# Nanobody substitutions against Tepidicaulis TetR

The starting design is a nanobody (VHH) that sets all three CDR loops against a patch of helices and loops on the regulatory protein TetR from Tepidicaulis. All structures and binding outcomes described here are computational predictions, not experimental measurements.

Target sequence: MRKKSPDRLEAIVEAALTCFSQAGYARTQMADVARAAHVSAGTLYLYAASKEALLHLAVLKAAGEPLEGLELPFATEGLDAVNATIRGIAGEEGLWPELGKALESGKAPSRAGLQAIGAELYDLLVPVRRAVWLLDKLVLDIPEIDQTYADVMRGRYIADLSALIARLPGAASPMEQRLKARMAIEIISWAAMHRRKESERHSFAPLSEEDIRRAATAAFAASFLSA

Starting design: QVQLVETGGGSVQAGDSLTLSCAASERILRFFRLGWYRQVPGKEREPVAALRSIGNRTNYADSVEGRFTISRDNAKNTMYLRMSSLKPEDTAVYYCAARRYDSSGYPLDYWGQGTQVTVSS

Co-folded model of the target and the binder:
């Protein structure tokens, strides 16, 4: 007789997160997750009442939310509840404190200030990379889930960073400032997150993580400054 | 728009129990956090209890921990504050509150009108 356990829940939700992030929500079946978690489909249903409930658990895990104390089998009220959870996590975890401080100062940013802002974004994105990868897939399959949150969170970063760099001497048009901000955020996003999904043939394996962070941070700051 | 309505306030004696209810005009699972606050005249509103909409994640003010319990009934769109071992210091107007986040990630807070709780010594 099999009993529910915290380790089993974690393994099931880990498998779900991986499956949804790789194949997408629409193409993933409960049986695929059960197979990846090395459990029967019947055992899987002891932990999650539906595919939507399993998605909700995957969102929680990707965001680093603890899974302890949830009533099992976990049942969600549907995609509205999943969406509300995504918005709450994004509202609490999507802050960029160094950028906020710089904006509040009213001053043009120094090179060192821009480096601190870029380094902070790197450090914020590394631990949440799996949530970002999951959201990138979810918006393709489920229009009701947080396509607005993915776009708006990035849009918030672009708007705030554009406002900051507008204080620099020789500031370009508002459109060019948004483009520079978008490109600079991508320097950090690639280095912190998307690089990790690329083929080993294109890896930078001899460089340490700190080497890559430093290079990305320097490129971020330099992208806004004249030679 | 979102409406929160408290009921169940009243006058009781020290040591009594009382349960407050907060009915919401929409599904309470759409809020990230739910809570109870209280205000004594002349003082700032203070948090009493909070509940994350998912799971059993609760927080209580030190002054009420062990005596008060926050809970919810999703089917009735209602949350509760069960208050036991009431003290004269618990006398206040009690407010229910709910928080969600807009599409830009900024908090939206909703408050009830309040219900009076009076505890006689």
């Amino acid at each position: 007789m099999r009993k529910k356990s915290p380790d089993r829940l974690e393994a099931i939700v880990e498998a779900a997160l991986t499956c949804f992030s790789q194949a997408g929500y629409a193409r993933t079946q409960m049986a695929d997750v059960a197979r990846a978690a090395h459990v029967s489909a019947g055992t899987l249903y002891l932990y999650a009442a539906s595919k939507e409930a399993l998605l909700h658990l995957a969102v929680l895990k990707a965001a680093g939310e603890p899974l302890e104390g949830l009533e099992l089998p976990f049942a969600t009220e549907g995609l509205d509840a999943v969406n509300a959870t995504i918005r709450g996590i994004a509202g609490e975890e999507g802050l960029w404190p160094e950028l906020g401080k710089a904006l509040e100062s009213g001053k043009a940013p120094s090179r060192a200030g821009l480096q601190a802002i870029g380094a902070e974004l790197y450090d914020l994105l590394v631990p949440v990379r799996r949530a970002v990868w999951l959201l990138d897939k979810l918006v393709l399959d489920i229009p009701e889930i947080d396509q607005t949150y993915a776009d708006v969170m990035r849009g918030r970063y672009i708007a705030d960073l554009s406002a900051l760099i507008a204080r620099l001497p020789g500031a370009a048009s508002p459109m060019e400032q948004r483009l520079k901000a978008r490109m600079a955020i991508e320097i950090i996003s690639w280095a912190a997150m998307h690089r990790r999904k690329e083929s080993e043939r294109h890896s930078f394996a001899p460089l340490s993580e700190e080497d890559i962070r430093r290079a990305a941070t320097a490129a971020f700051a330099a992208s806004f400054l004249s030679a | 728009q979102v409406q929160l309505v408290e009921t169940g306030g009243g006058s009781v004696q020290a040591g009594d129990s009382l349960t407050l209810s907060c009915a919401a005009s929409e599904r309470i699972l759409r809020f990230f956090r739910l809570g109870w606050y209280r205000q004594v005249p002349g003082k700032e509103r203070e948090p009493v209890a909070a509940l994350r909409s998912i799971g059993n994640r609760t927080n209580y003010a030190d002054s009420v921990e062990g005596r008060f319990t926050i809970s919810r009934d999703n089917a009735k769109n209602t949350m509760y504050l069960r208050m036991s071992s009431l003290k004269p210091e618990d006398t206040a107007v009690y407010y229910c509150a709910a928080r969600r986040y807009d599409s830009s990630g900024y908090p939206l807070d909703y408050w009830g009108q309040g219900t009076q709780v009076t505890v006689s010594s």

Numbering runs sequentially along each chain, not by an antibody scheme.

Binder Arg27, Arg33 and Arg52 form salt bridges with target Glu77, Glu92 and Glu65, respectively. Binder Phe32 and Tyr101 lie against the target helix around Gly88, while Ile54 in CDR2 rests on target Leu60 and Phe74.

Step 1. Binder Gly55 to Arg, in CDR2, ranks lower than the starting design. The glycine only grazes target Leu70, and the model cannot place the variant with confidence. A long, charged side chain may be a poor neighbour for that leucine.

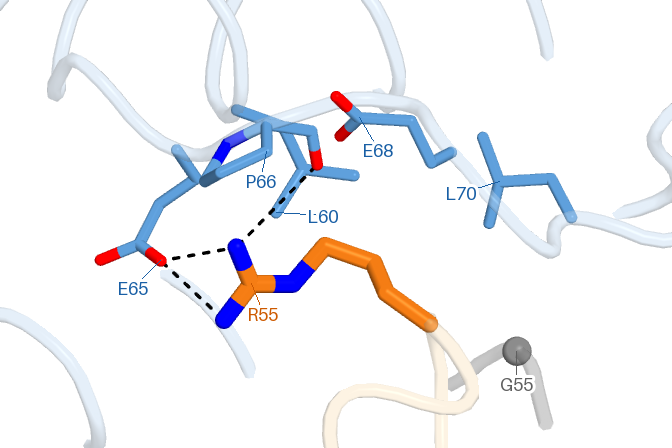
Gly55 to Arg, with the old residue in gray, the new one in orange and target residues, including Leu60, Glu65 and Leu70, in blue. Here and below, any dashes link polar atoms that lie close in one sampled model; the text goes by what most predictions agree on, which may be fewer bonds.

Step 2. Binder Leu29 to Pro, in CDR1, is inferior by the score. The leucine makes only glancing contact with target Glu77, and the variant has no reliable pose. Proline restricts the backbone, but the contacts do not explain the decline.

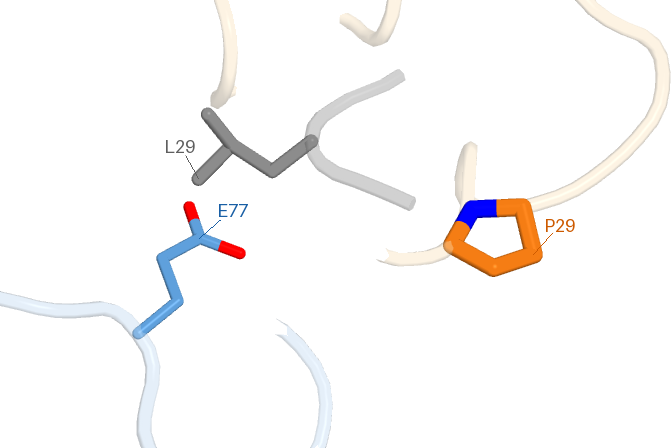
Leu29 to Pro, overlaid on the earlier pose beside target Glu77.

Step 3. With Phe32 to Met in CDR1, and Ser104 to Gly and Gly105 to Phe in CDR3, the nanobody is less likely to bind, by the model. Beforehand, Phe32 sits against target Gly88, Ile89 and Glu92, while Ser104 brushes target Val152 and Arg156, and Gly105 skims target Gly91 and Arg156. The new contacts are uncertain. Losing the ring at 32 or reshaping CDR3 could each be responsible.

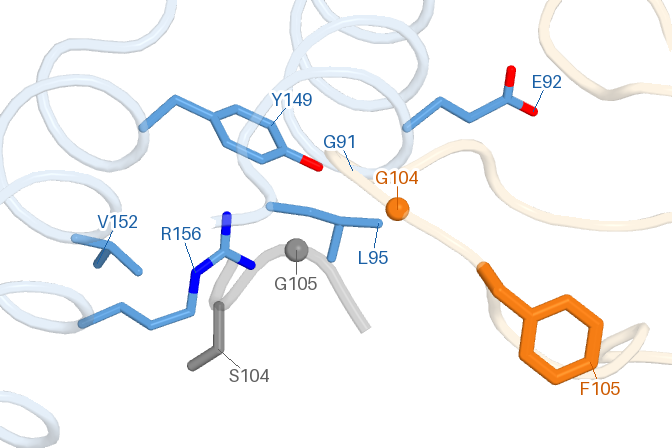
Gly105 to Phe and Ser104 to Gly, overlaid on the earlier pose near target Gly91, Val152 and Arg156.

Step 4. Leu29 to Gln, Asn56 to Lys and Tyr101 to Arg, one in each CDR, together rank far lower. In the starting design, Asn56 hydrogen-bonds to the backbone of target Gly69. Tyr101 covers target Arg87, Gly88, Gly91 and Glu92, and hydrogen-bonds to that glutamate. No dependable pose emerges for the variant. The tyrosine has the most contact to lose, though this step does not isolate it.

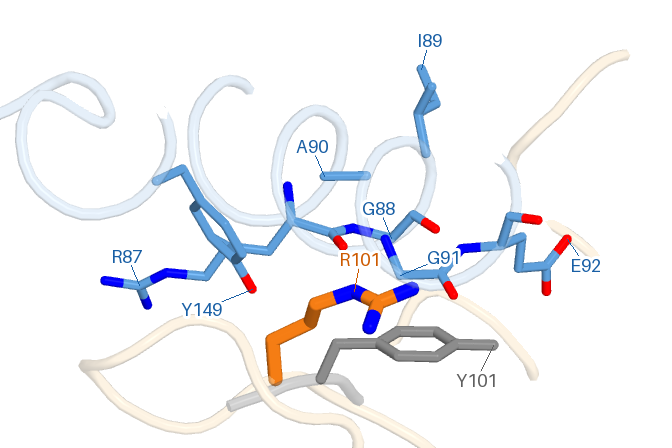
Tyr101 to Arg, overlaid on the earlier pose with target Arg87, Gly88, Gly91 and Glu92.

Step 5. Combining Arg33 to Asn in CDR1 with Tyr101 to Asn and Gly105 to Glu in CDR3 gives a far inferior design by the score. Target Glu92 loses both the arginine that pairs with its charge and the tyrosine that hydrogen-bonds to it. That is a plausible cause, although the variant's placement is unresolved.

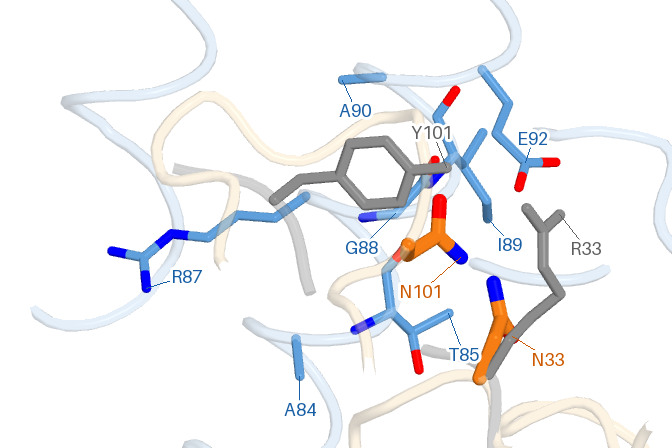
Tyr101 to Asn and Arg33 to Asn, overlaid on the earlier pose near target Arg87, Gly88 and Glu92.

Step 6. Phe32 to Trp in CDR1, with Tyr101 to Glu and Ser103 to Thr in CDR3, makes binding far less likely, by the model. Ser103 has only marginal contact with target Thr148, Tyr149 and Val152, so the aromatic positions are the likelier causes. Tryptophan may crowd the helix, and glutamate may repel target Glu92, but there is no trustworthy pose to confirm either idea.

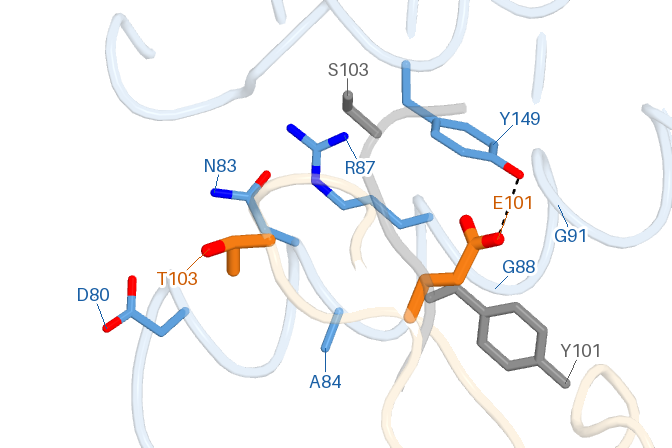
Tyr101 to Glu and Ser103 to Thr, with target Arg87, Gly88, Gly91 and Tyr149.

Step 7. The design ranks lower with Arg52 to Asn, Asn56 to Gln and Arg57 to Phe, all in CDR2. The original residues hold a target loop through a salt bridge to Glu65, a backbone hydrogen bond to Gly69 and contact with Pro66, respectively. The model gives no firm picture of their replacements. Removing positive charge beside this acidic loop may be part of the cost.

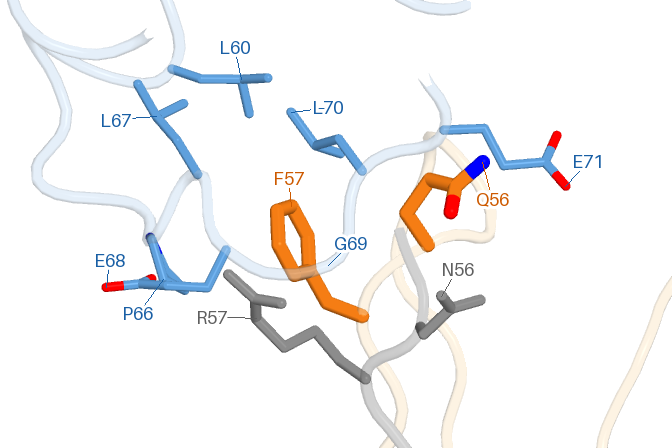
Arg57 to Phe and Asn56 to Gln, with target Leu60 and the loop from Pro66 to Glu71.

Step 8. Binder Tyr101 to Lys, on its own, ranks far lower, so the starting design remains the best design so far. The variant cannot be placed reliably, but here the loss belongs to one position. Target Gly88 and Gly91 lack side chains and probably offer a flat surface that suits a ring. Lysine could pair with target Glu92, yet charge alone appears not to replace that fit.

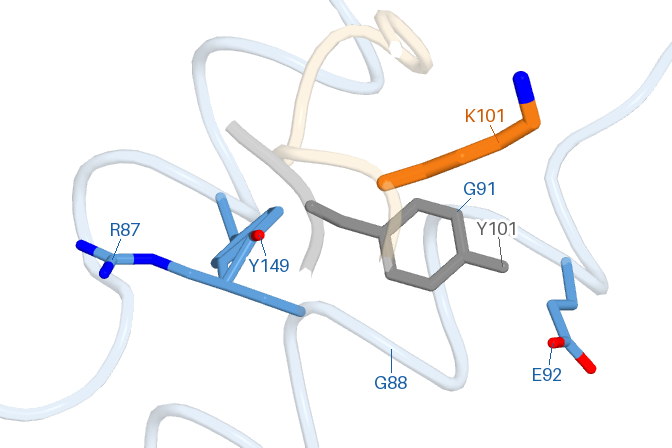
Tyr101 to Lys, overlaid on the earlier pose with target Arg87, Gly88, Gly91 and Glu92.

Step 9. Binder Tyr106 to Arg, in CDR3, ranks higher and is carried forward in the best design so far. Neither residue keeps a stable contact with the target, but binder Arg99 gains a salt bridge to target Glu92. The benefit therefore seems indirect, perhaps from a rearranged CDR3 or from more positive charge facing an acidic surface.

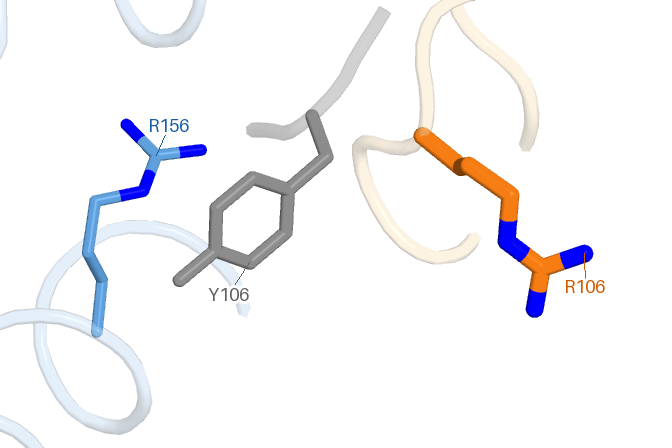
Tyr106 to Arg, with target Arg156.

Step 10. Arg52 to Gln, Ile54 to Phe and Arg57 to Tyr, in CDR2, leave the design far inferior by the score. In the best design so far, both arginines form salt bridges with target Glu65 and Glu93, and Ile54 leans on target Phe74. The variant's pose is uncertain. Its neutral side chains cannot make those bridges, and the bulk at 54 may add to the loss.

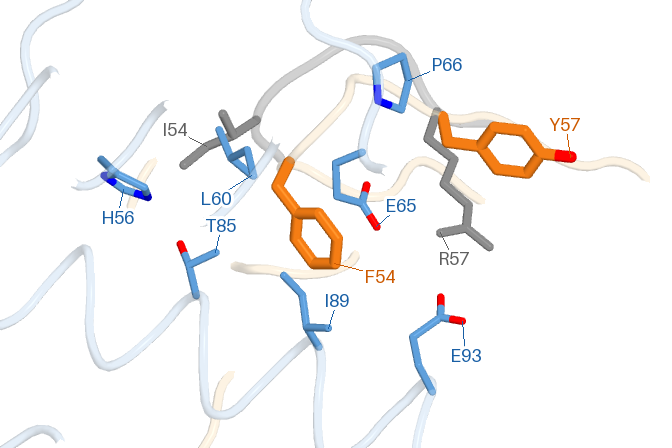
Ile54 to Phe and Arg57 to Tyr, overlaid on the earlier pose near target Leu60, Glu65 and Glu93.

Step 11. Binder Leu29 to Pro, now alongside Arg106, ranks about the same and is not kept. Here the leucine has no persistent target contact, whereas proline settles against target Glu77 without evident benefit. The same substitution ranks lower in step 2, so its effect appears to depend on the rest of the binder.

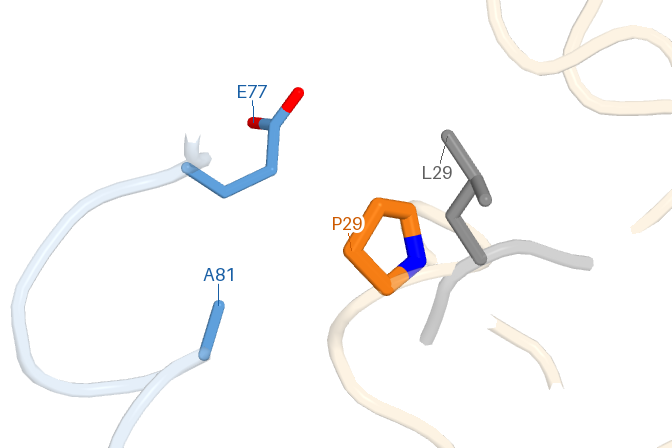
Leu29 to Pro, with target Glu77 and Ala81.

Step 12. With Arg30 to Tyr in CDR1, and Gly55 to Phe and Arg57 to Lys in CDR2, the design is far less likely to bind, by the model. Before the change, Arg30 pairs with target Glu77, Arg57 pairs with target Glu65 and Glu93, and Gly55 just reaches target Glu68 and Leu70. No clear pose follows. Tyrosine drops a charge, lysine may bridge less well than arginine, and phenylalanine may not fit, but these effects cannot be separated.

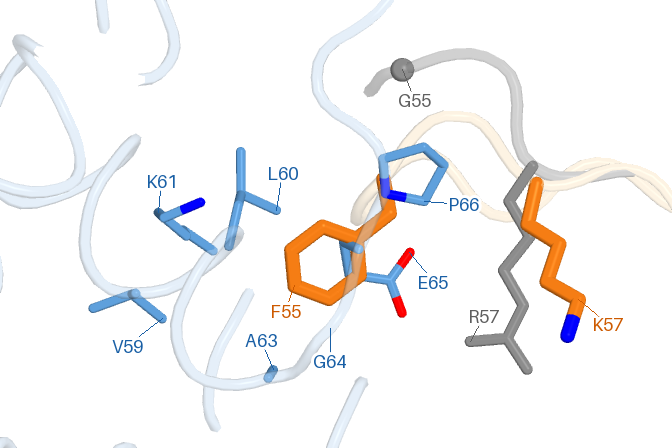
Gly55 to Phe and Arg57 to Lys, overlaid on the earlier pose near target Leu60, Glu65 and Pro66.

Step 13. Binder Tyr101 to Asp, alone, ranks far lower. The ring that lies along the target helix and hydrogen-bonds to Glu92 gives way to a short acid, whose contacts are undetermined. Repulsion may contribute, but since lysine also fares badly, loss of the tyrosine itself is the simpler explanation.

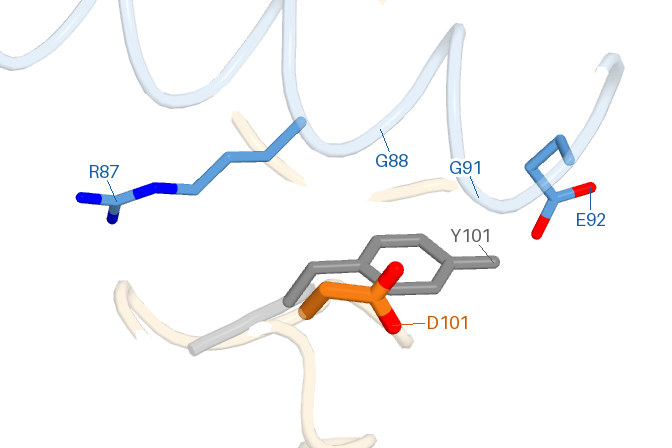
Tyr101 to Asp, overlaid on the earlier pose with target Arg87, Gly88, Gly91 and Glu92.

Step 14. Arg30 to His in CDR1, with Ile54 to Asp and Gly55 to Leu in CDR2, is far superior by the score, and all three are kept. Position 30 gives up its salt bridge to target Glu77 and only brushes target Asp80 and Ala84. Position 54 trades contact with target Phe74 for a hydrogen bond to target Thr85. Leu55 nestles against target Leu60 and Leu70, plausibly covering hydrophobic surface that glycine cannot. The pose also shifts, bringing binder Phe32 against target Thr85. Binder Arg57 exchanges its salt bridges for hydrogen bonds to the backbone of target Pro66 and Glu68, and binder Arg52 loses its bridge to target Glu93. No single substitution can be credited with the gain.

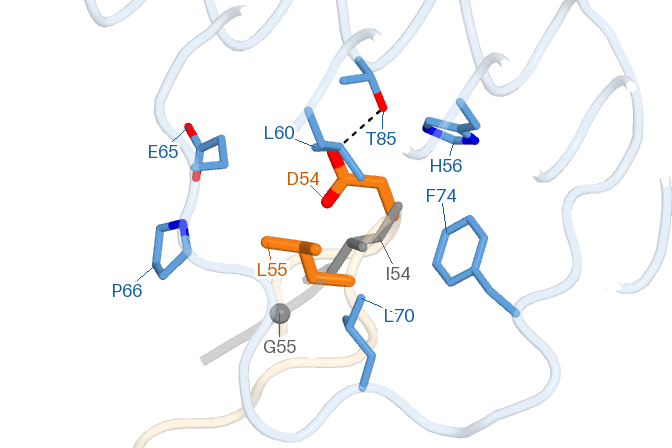
Ile54 to Asp and Gly55 to Leu, with target Leu60, Leu70, Phe74 and Thr85.

The best design overall comes from step 14 and carries Arg30 to His, Ile54 to Asp, Gly55 to Leu and Tyr106 to Arg. It ranks far higher than the start, and its interface is predicted with moderate confidence.

Final design: QVQLVETGGGSVQAGDSLTLSCAASERILHFFRLGWYRQVPGKEREPVAALRSDLNRTNYADSVEGRFTISRDNAKNTMYLRMSSLKPEDTAVYYCAARRYDSSGRPLDYWGQGTQVTVSS

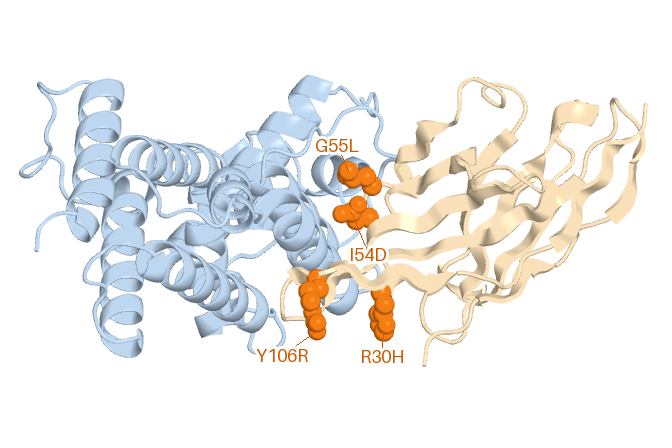
The final complex, with the target in pale blue, the binder in pale orange and side chains that differ from the start as orange spheres.

Against this target, the predictions favor aromatic rings on the helix around target Gly88, with arginines meeting the surrounding glutamates. Binder Tyr101 has the strongest support, since every variant that replaces it ranks far lower. Binder Phe32 lies on the same helix, while Arg27, Arg33 and Arg52 pair with target Glu77, Glu92 and Glu65, though none of these is tested alone.

In CDR2, the favored combination has a small polar acid at 54 for target Thr85, an aliphatic side chain at 55 for target Leu60 and Leu70, and arginine at 57 for the target loop's backbone. It comes together with His30 in CDR1, and Arg106 in CDR3 appears to help indirectly. The predictions argue against replacing Tyr101, putting arginine at 55, or making CDR2 changes that remove Arg52 and Arg57 together.